# Antibody mutations at the interface with a TUDOR domain-containing protein

The target is the hypervirulence associated protein TUDOR domain-containing protein from Onygenales.

Target sequence: MPRRRPQTPTPPDLPDPPSGSEKKENYVAGDKVYFVLQGGIEWRTGSISNKTSSTLMAVVIDDETEAEENIRTEYIRLRKP

Starting antibody Fv, with each chain numbered sequentially: VH: QVQLQESGPGLVKPSETLSLTCTVSGFSLKNLEIHWVRQAPGKGLEWLGVISSWGNKVYNTPFTSRLTISVDTSKNQFSLKLSSVTAADTAVYYCARRELAAFLHWGQGTLVTVSS VL: EIVLTQSPDFQSVTPKEKVTITCRASQSVWEFLHWYQQKPDQSPKLLIKHASKLESGIPSRFSGSGSGTDFTLTINSLEAEDAATYYCQQHFDKLNTFGQGTKLEIK

The two are predicted to dock like this:
């Protein structure tokens, strides 16, 4: 067998994304998104605050707390208007 | 005033099914995740599983054949059933809510003893 | 599977001394690790979230550090009320693994 090339990352084992969502290559501040909390089991809504690393985005959660959490980019999908 | 409260029988016979209920108040039930954690006497915390208010669930691997977790949103209740119990299932059972990242809110726990 | 291993299992400690408890993950959990305190006959109490963020209402003598696989909980000046069992817990994956616990006793 020839030496394997590095493969693209396997998508996380996530619930089915919400209808009308799509993956984006480069999220920017203000993007409205669906996301799964790290270790979470369902999609929630929020908005991108900033990029915290090559694999993490800060997301402000759409709830009464407006908490900010670091979320893996694989766990994020763009929300369409 | 977030509150979680476990309830159920304190004594269960071997080979029978353990049934517990977690009643939740002070939260919106939408987007709520309730976790079950147990602790055998003198032992550490053992995560059993999680369910969302939409019914999505994950069980810890050793329990996939015996554990059933469910939700009744009309009653603000989350339920746990563990079948075919043995003395090894004697424990304090907790329900807990993951706030965003960590378990901030815990019930007081309920002891279940499995004994003949 | 992510296994969290705490050290030590037990420690007998003197008030006002510094205490260090470690938690080692079998694979990287980044910063997604939390610390809990549990006193006898009580529910666990959240101390530190995301490795180093002290929860509201927790005394400042508690601190946490680390990322990836190696994490530390520190009690800078032990109080008698700190006698308890301490657990680390990860939420990097869906299984929410706990460490086996570290029991602190007062001499």
């Amino acid at each position: 067998m020839p030496r394997r090339r590095p493969q693209t990352p396997t998508p996380p084992d996530l619930p089915d994304p919400p209808s009308g969502s799509e993956k984006k290559e480069n999220y920017v501040a203000g993007d409205k998104v669906y996301f799964v909390l790290q270790g979470g089991i369902e999609w929630r809504t929020g908005s991108i605050s900033n990029k915290t690393s090559s694999t993490l985005m800060a997301v402000v959660i759409d709830d009464e707390t407006e908490a900010e959490e670091n979320i893996r980019t694989e766990y994020i999908r763009l929300r369409k208007p | 005033q977030v509150q979680l409260q476990e309830s159920g029988p304190g004594l269960v016979k071997p080979s029978e099914t353990l049934s517990l209920t977690c009643t939740v108040s002070g939260f919106s039930l939408k987007n709520l995740e309730i976790h079950w954690v147990r602790q055998a006497p003198g032992k550490g915390l053992e995560w059993l599983g999680v369910i969302s208010s939409w019914g999505n669930k994950v069980y810890n691997t050793p329990f996939t054949s015996r554990l059933t977790i469910s939700v009744d949103t009309s009653k603000n209740q989350f339920s746990l059933k563990l079948s075919s119990v043995t003395a090894a299932d004697t424990a304090v059972y907790y329900c807990a809510r993951r706030e965003l990242a960590a378990f901030l809110h815990w019930g007081q726990g309920t002891l279940v003893t499995v004994s003949s | 599977e992510i296994v969290l291993t705490q050290s030590p299992d037990f420690q007998s400690v003197t008030p006002k001394e510094k205490v260090t408890i470690t938690c080692r993950a079998s694979q990287s959990v980044w910063e997604f690790l939390h610390w809990y305190q549990q006193k006898p006959d009580q529910s666990p109490k959240l101390l530190i979230k995301h490795a180093s963020k002290l929860e509201s209402g927790i005394p400042s003598r508690f601190s946490g550090s680390g990322s990836g696989t190696d994490f530390t909980l520190t009690i800078n000046s032990l109080e008698a009320e700190d006698a308890a069992t301490y657990y680390c817990q990860q939420h990097f994956d869906k299984l929410n693994t706990f460490g086996q616990g570290t029991k602190l006793e007062i001499k």

All structures and effects on binding are predicted by computation, and none comes from experiment.

## Around the target's Gln38–Glu42 loop

The first mutant, light K94S, leaves predicted affinity about the same. Light Lys94 lies against target Asp13 and Ile41 and hydrogen-bonds to the Asp13 backbone, whereas serine only grazes target Gly39 to Ile41. Heavy Glu33 also loses its hold on Ile41, while light Asp93 meets target Pro12. The lysine appears dispensable, but the starting design remains the template, the best design so far and the parent of the next mutant.

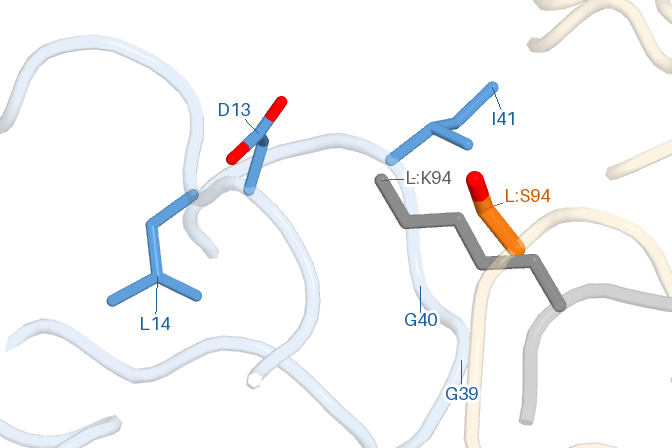
Light K94S near target Asp13 and Gly39 to Ile41, with the old side chain gray, the new one orange and target residues blue. The close-ups each come from a single predicted structure, whose polar contacts are dashed; a bond that most other predictions lack is treated as absent in the text.

Heavy S52K + light F92W is predicted to diminish binding greatly. In the template, heavy Ser52 touches target Ile41 and hydrogen-bonds to Glu42, and the backbone of light Phe92 bonds to target Gln38. The mutant cannot be placed reliably on the target. Either larger side chain might crowd the loop, and neither is kept.

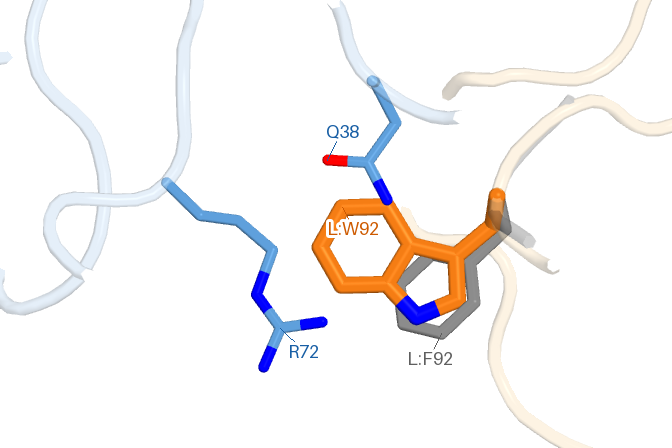
Light F92W beside target Gln38 and Arg72, with the mutant laid onto the template's pose.

With heavy S52R alone, predicted affinity is also far lower, and again no dependable model of the complex emerges. A positive charge might seem a good partner for target Glu42, but the site that holds serine probably has no room for arginine. Lysine may have met the same difficulty in the preceding pair. Ser52 stays.

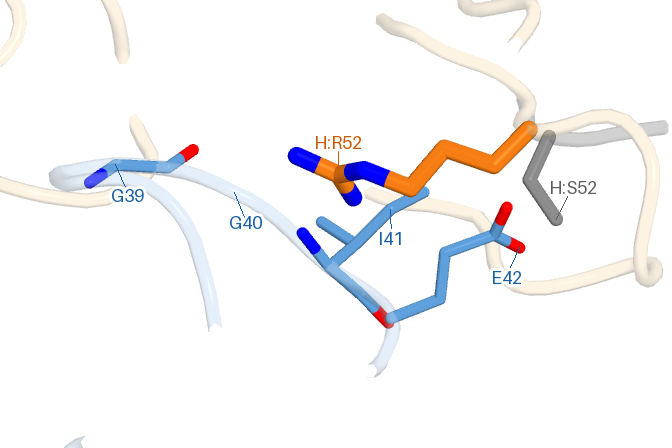
Heavy S52R, superimposed on the template's pose, beside target Gly39 to Glu42.

Light W30L + K94T is predicted to boost binding and becomes the template. Light Trp30 spreads across target Thr55, Leu56 and Arg72, while the smaller leucine touches only Leu56. Light Thr94 trades the lysine's contacts for packing against target Pro12 and a hydrogen bond to the Gly39 backbone. Elsewhere, heavy Trp54 meets target Glu42 and heavy Asn56 leaves Ile41. A short hydroxyl side chain may suit the exposed backbone of a glycine loop, but serine brought no gain here, and neither mutation can be credited separately.

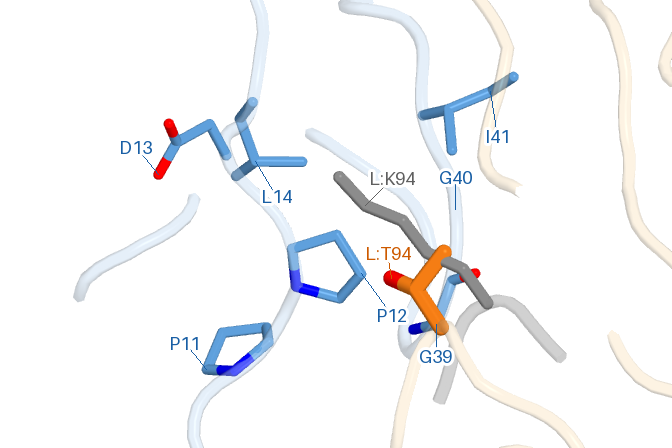
Light K94T among target Pro12, Asp13, Gly39 and Ile41.

Heavy W54R gives higher predicted affinity and is carried forward. Tryptophan merely rests against target Glu42, whereas arginine keeps that contact and adds a salt bridge. The likely explanation is that a polar side chain is a better neighbor for this carboxylate than a bulky, largely nonpolar ring.

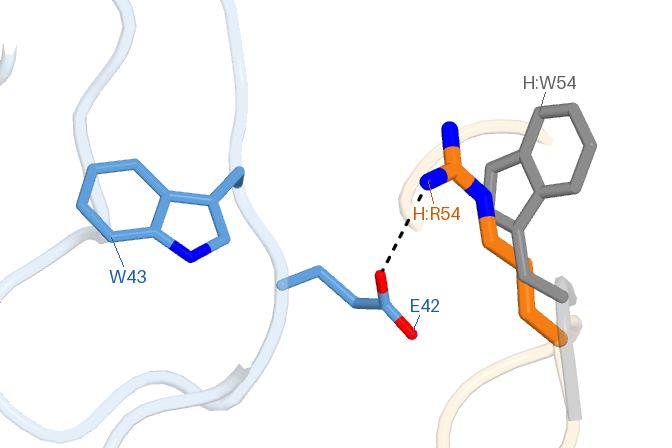
Heavy W54R next to target Glu42 and Trp43.

## Light CDR1 and heavy CDR3 along the target's strands

For light F32K, predicted affinity is lower. In the current template, light Phe32 covers target Gln38, Leu56 and Asn70, and lysine retains only Gln38. Light Glu31 loses its hydrogen bond to Asn70 and heavy Leu100 parts from target Glu69, although light CDR3 gains some packing. A flexible, charged chain seems a poor substitute for the broad ring, so Phe32 is retained.

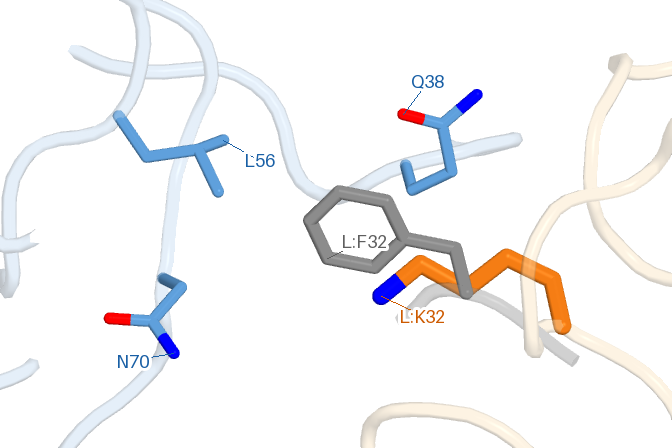
Light F32K facing target Gln38, Leu56 and Asn70.

Heavy A101T is predicted to boost binding and joins the template. Alanine has no persistent contact with the target, but threonine reaches target Leu37. Contacts also form between heavy Glu33 and target Gly40, heavy Leu100 and target Ala67, and light Phe32 and target Arg72. The slightly larger, branched side chain probably fills a gap beside the leucine and helps its neighbors settle.

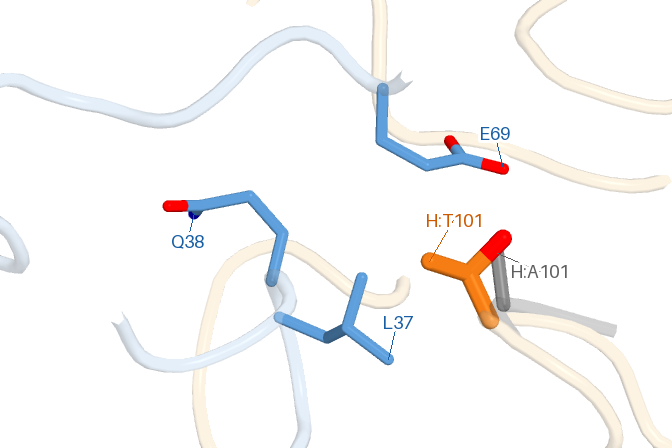
Heavy A101T with target Leu37, Gln38 and Glu69.

At the adjacent position, heavy L100F makes predicted affinity much lower. Leucine sits against target Ala67 and Glu69. Phenylalanine keeps Ala67 but exchanges Glu69 for Ile61 and Thr65, and the newly gained contacts of heavy Glu33 and light Phe32 disappear. The ring may fit only by disturbing the rest of the interface, which would outweigh its longer reach. The template keeps leucine.

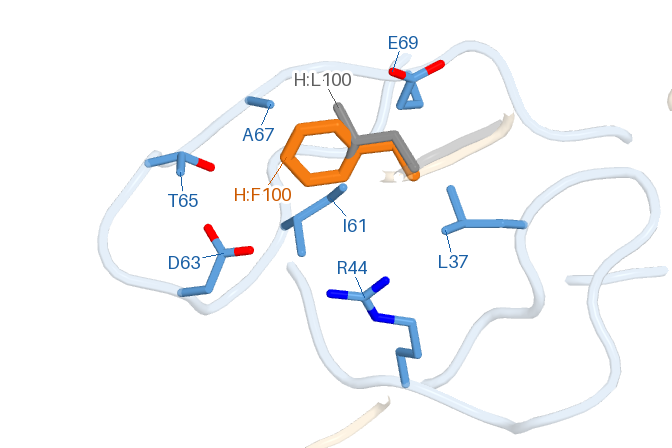
Heavy L100F among target Ile61, Thr65, Ala67 and Glu69.

Light F32R is predicted to diminish binding sharply and is set aside. Arginine forms a salt bridge with target Glu69 but gives up the ring's packing against Gln38, Leu56, Asn70 and Arg72. Heavy Arg98 loses its bond to the target Gln38 backbone, and heavy Thr101 leaves Leu37. The ion pair and some added light CDR3 packing apparently cannot repay these losses.

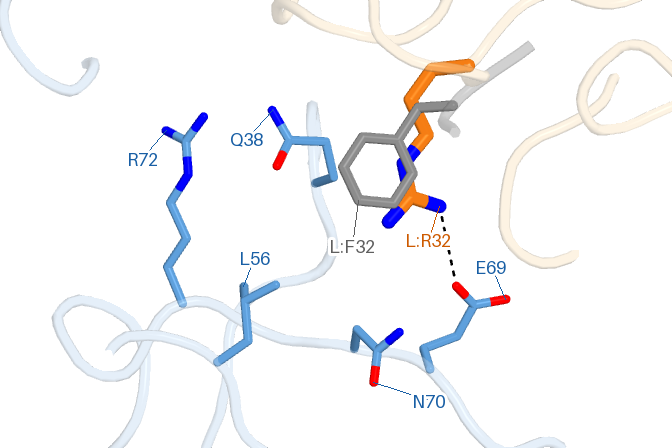
Light F32R with target Gln38, Leu56, Glu69, Asn70 and Arg72.

## The CDR3 loops at target Gln38 and Gly39

Predicted affinity is lower for light H91S + T94R, and the template stands. Light His91 packs against target Gln38 and hydrogen-bonds to the backbones of Gln38 and Gly39, while serine scarcely reaches either. Light Thr94 touches target Ile41 in this template, and arginine adds Gly39. The antibody shifts, with heavy Glu33 leaving target Gly40 and Ile41 for a salt bridge to Arg44. Loss of the histidine anchor is a plausible cause, but the bulkier arginine could also be responsible.

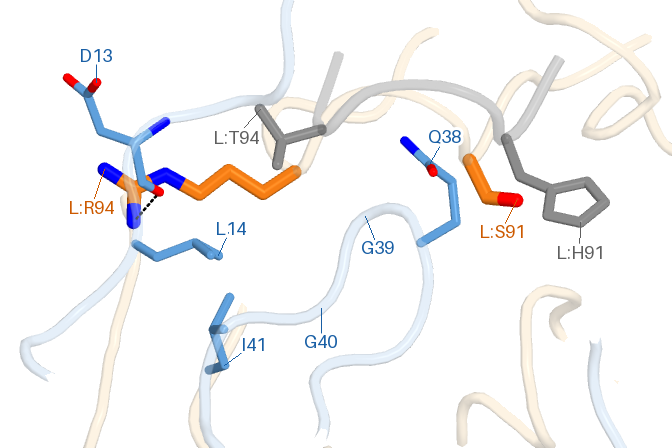
Light H91S + T94R near target Asp13 and Gln38 to Ile41.

Heavy R98H brings a large fall in predicted affinity. Arginine donates a hydrogen bond to the backbone of target Gln38, whereas histidine finds no lasting partner. The antibody again moves, making new loop contacts but separating heavy Thr101 from target Leu37 and light Phe32 from target Arg72. Histidine is probably too short to secure the loop, and Arg98 stays.

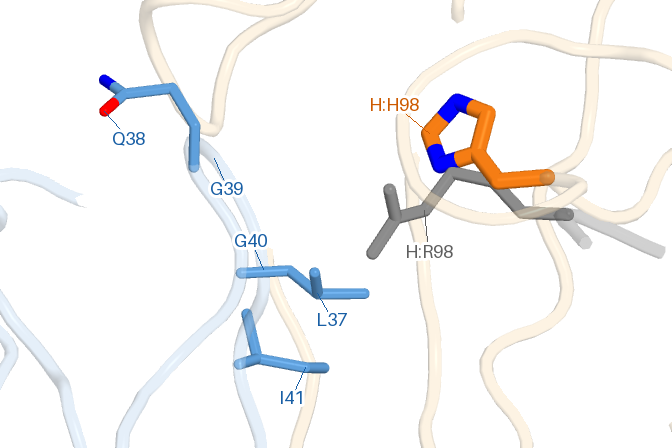
Heavy R98H beside target Leu37 to Ile41.

## Heavy CDR2 at target Glu42

With heavy R54S, predicted affinity is essentially unchanged. Serine replaces arginine's packing and salt bridge at target Glu42 with a hydrogen bond, and heavy Glu33 loses touch with target Gly40. This suggests that the earlier gain over tryptophan depends on giving Glu42 a polar partner, which need not be charged. Arg54 remains in the template.

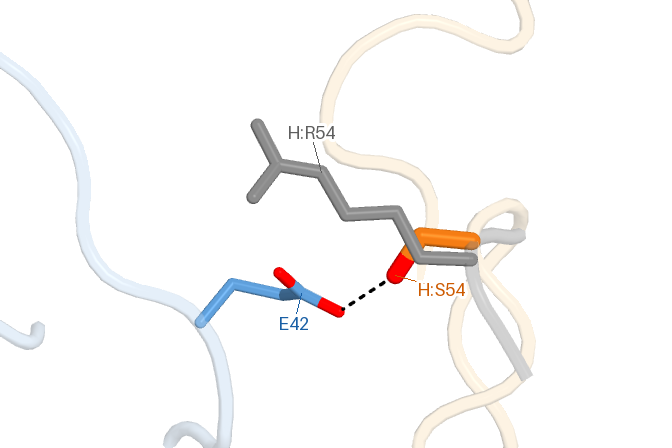
Heavy R54S opposite target Glu42.

Heavy N56R is predicted to leave binding much as it is. Asparagine touches only target Glu42. Arginine stretches across target Leu14, Pro15, Ile41 and Glu42 and hydrogen-bonds to the backbones of Asp13 and Ile41, while heavy Glu33 again loses Gly40. The contacts alone do not explain the lack of improvement, and the mutation is not adopted.

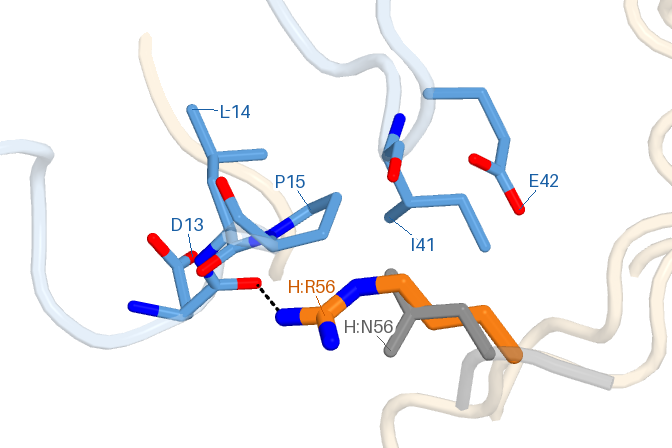
Heavy N56R with target Asp13 to Pro15, Ile41 and Glu42.

## From target Ile41 to Arg72

Heavy E33V + light F92E is predicted to diminish binding. Heavy Glu33 lies against target Gly40 and Ile41 and hydrogen-bonds to the Ile41 backbone. Valine does none of this, and heavy Ser52 also loses Ile41. Light Glu92 preserves the backbone bond to target Gln38 and turns packing against Arg72 into a salt bridge. The loosened grip on Ile41 may explain the result, though neither mutation is tested alone. Both are dropped.

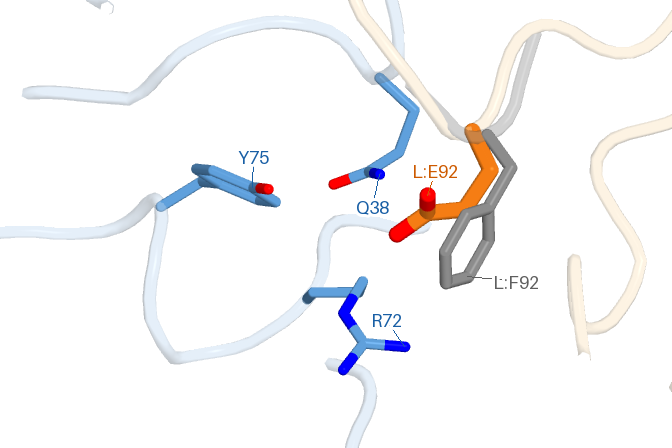
Light F92E beside target Gln38, Arg72 and Tyr75.

For light F32N, predicted affinity is far lower, so the template is unchanged. Where phenylalanine spans target Gln38, Leu56, Asn70 and Arg72, asparagine only brushes Gln38. Light Leu30 loses its current contact with target Arg72, and heavy Thr101 loses Leu37. Taken with the lysine and arginine mutants, this points to a need for broad nonpolar packing here.

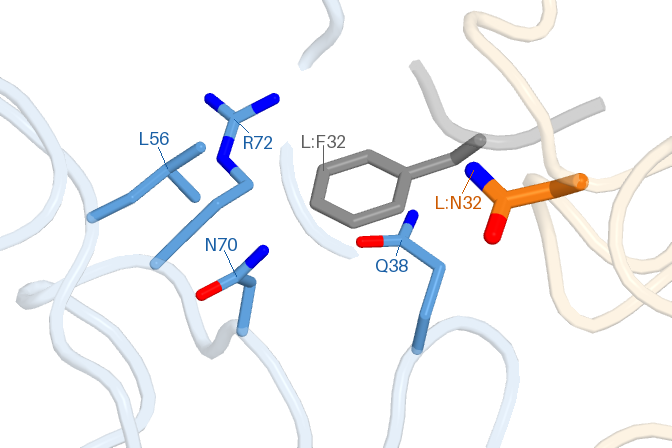
Light F32N facing target Gln38, Leu56, Asn70 and Arg72.

## The whole interface

The best design in the series carries heavy W54R + A101T and light W30L + K94T. Its predicted affinity is much higher than that of the starting design, and its interface is modelled with confidence.

Final sequence: VH: QVQLQESGPGLVKPSETLSLTCTVSGFSLKNLEIHWVRQAPGKGLEWLGVISSRGNKVYNTPFTSRLTISVDTSKNQFSLKLSSVTAADTAVYYCARRELTAFLHWGQGTLVTVSS VL: EIVLTQSPDFQSVTPKEKVTITCRASQSVLEFLHWYQQKPDQSPKLLIKHASKLESGIPSRFSGSGSGTDFTLTINSLEAEDAATYYCQQHFDTLNTFGQGTKLEIK

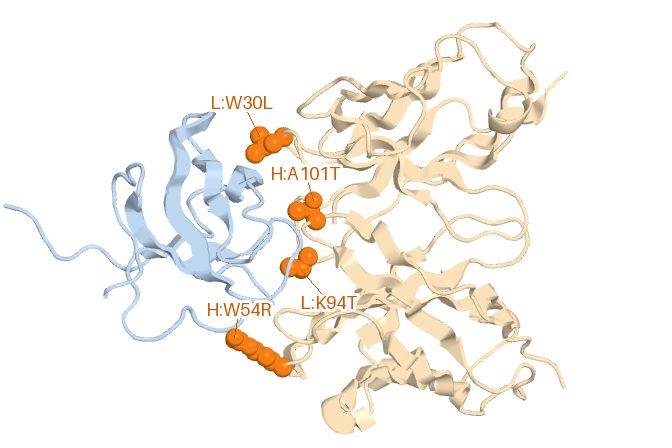
The final complex, with the target pale blue, the antibody pale orange and side chains that differ from the start as orange spheres.

The predictions favor a binder that holds the target's Gln38–Glu42 loop by its backbone. Heavy Arg98 appears to supply the necessary reach, and heavy Glu33 and light His91 add hydrogen bonds, although the evidence for those two comes from double mutants. Beside target Glu42, they favor a small serine at heavy 52 and a polar residue, arginine or serine, at heavy 54.

Across the neighboring strands, the preferred packing comes from phenylalanine at light 32 and leucine at heavy 100, with threonine at heavy 101 against target Leu37. Light Leu30 and Thr94 are favored as a pair, and heavy 56 accepts asparagine or arginine.

The predictions argue against long basic residues at heavy 52, a shorter histidine at heavy 98, a bulky ring at heavy 100, and polar or charged residues at light 32. They do not reward a new salt bridge when it comes at the expense of the existing packing and backbone hydrogen bonds.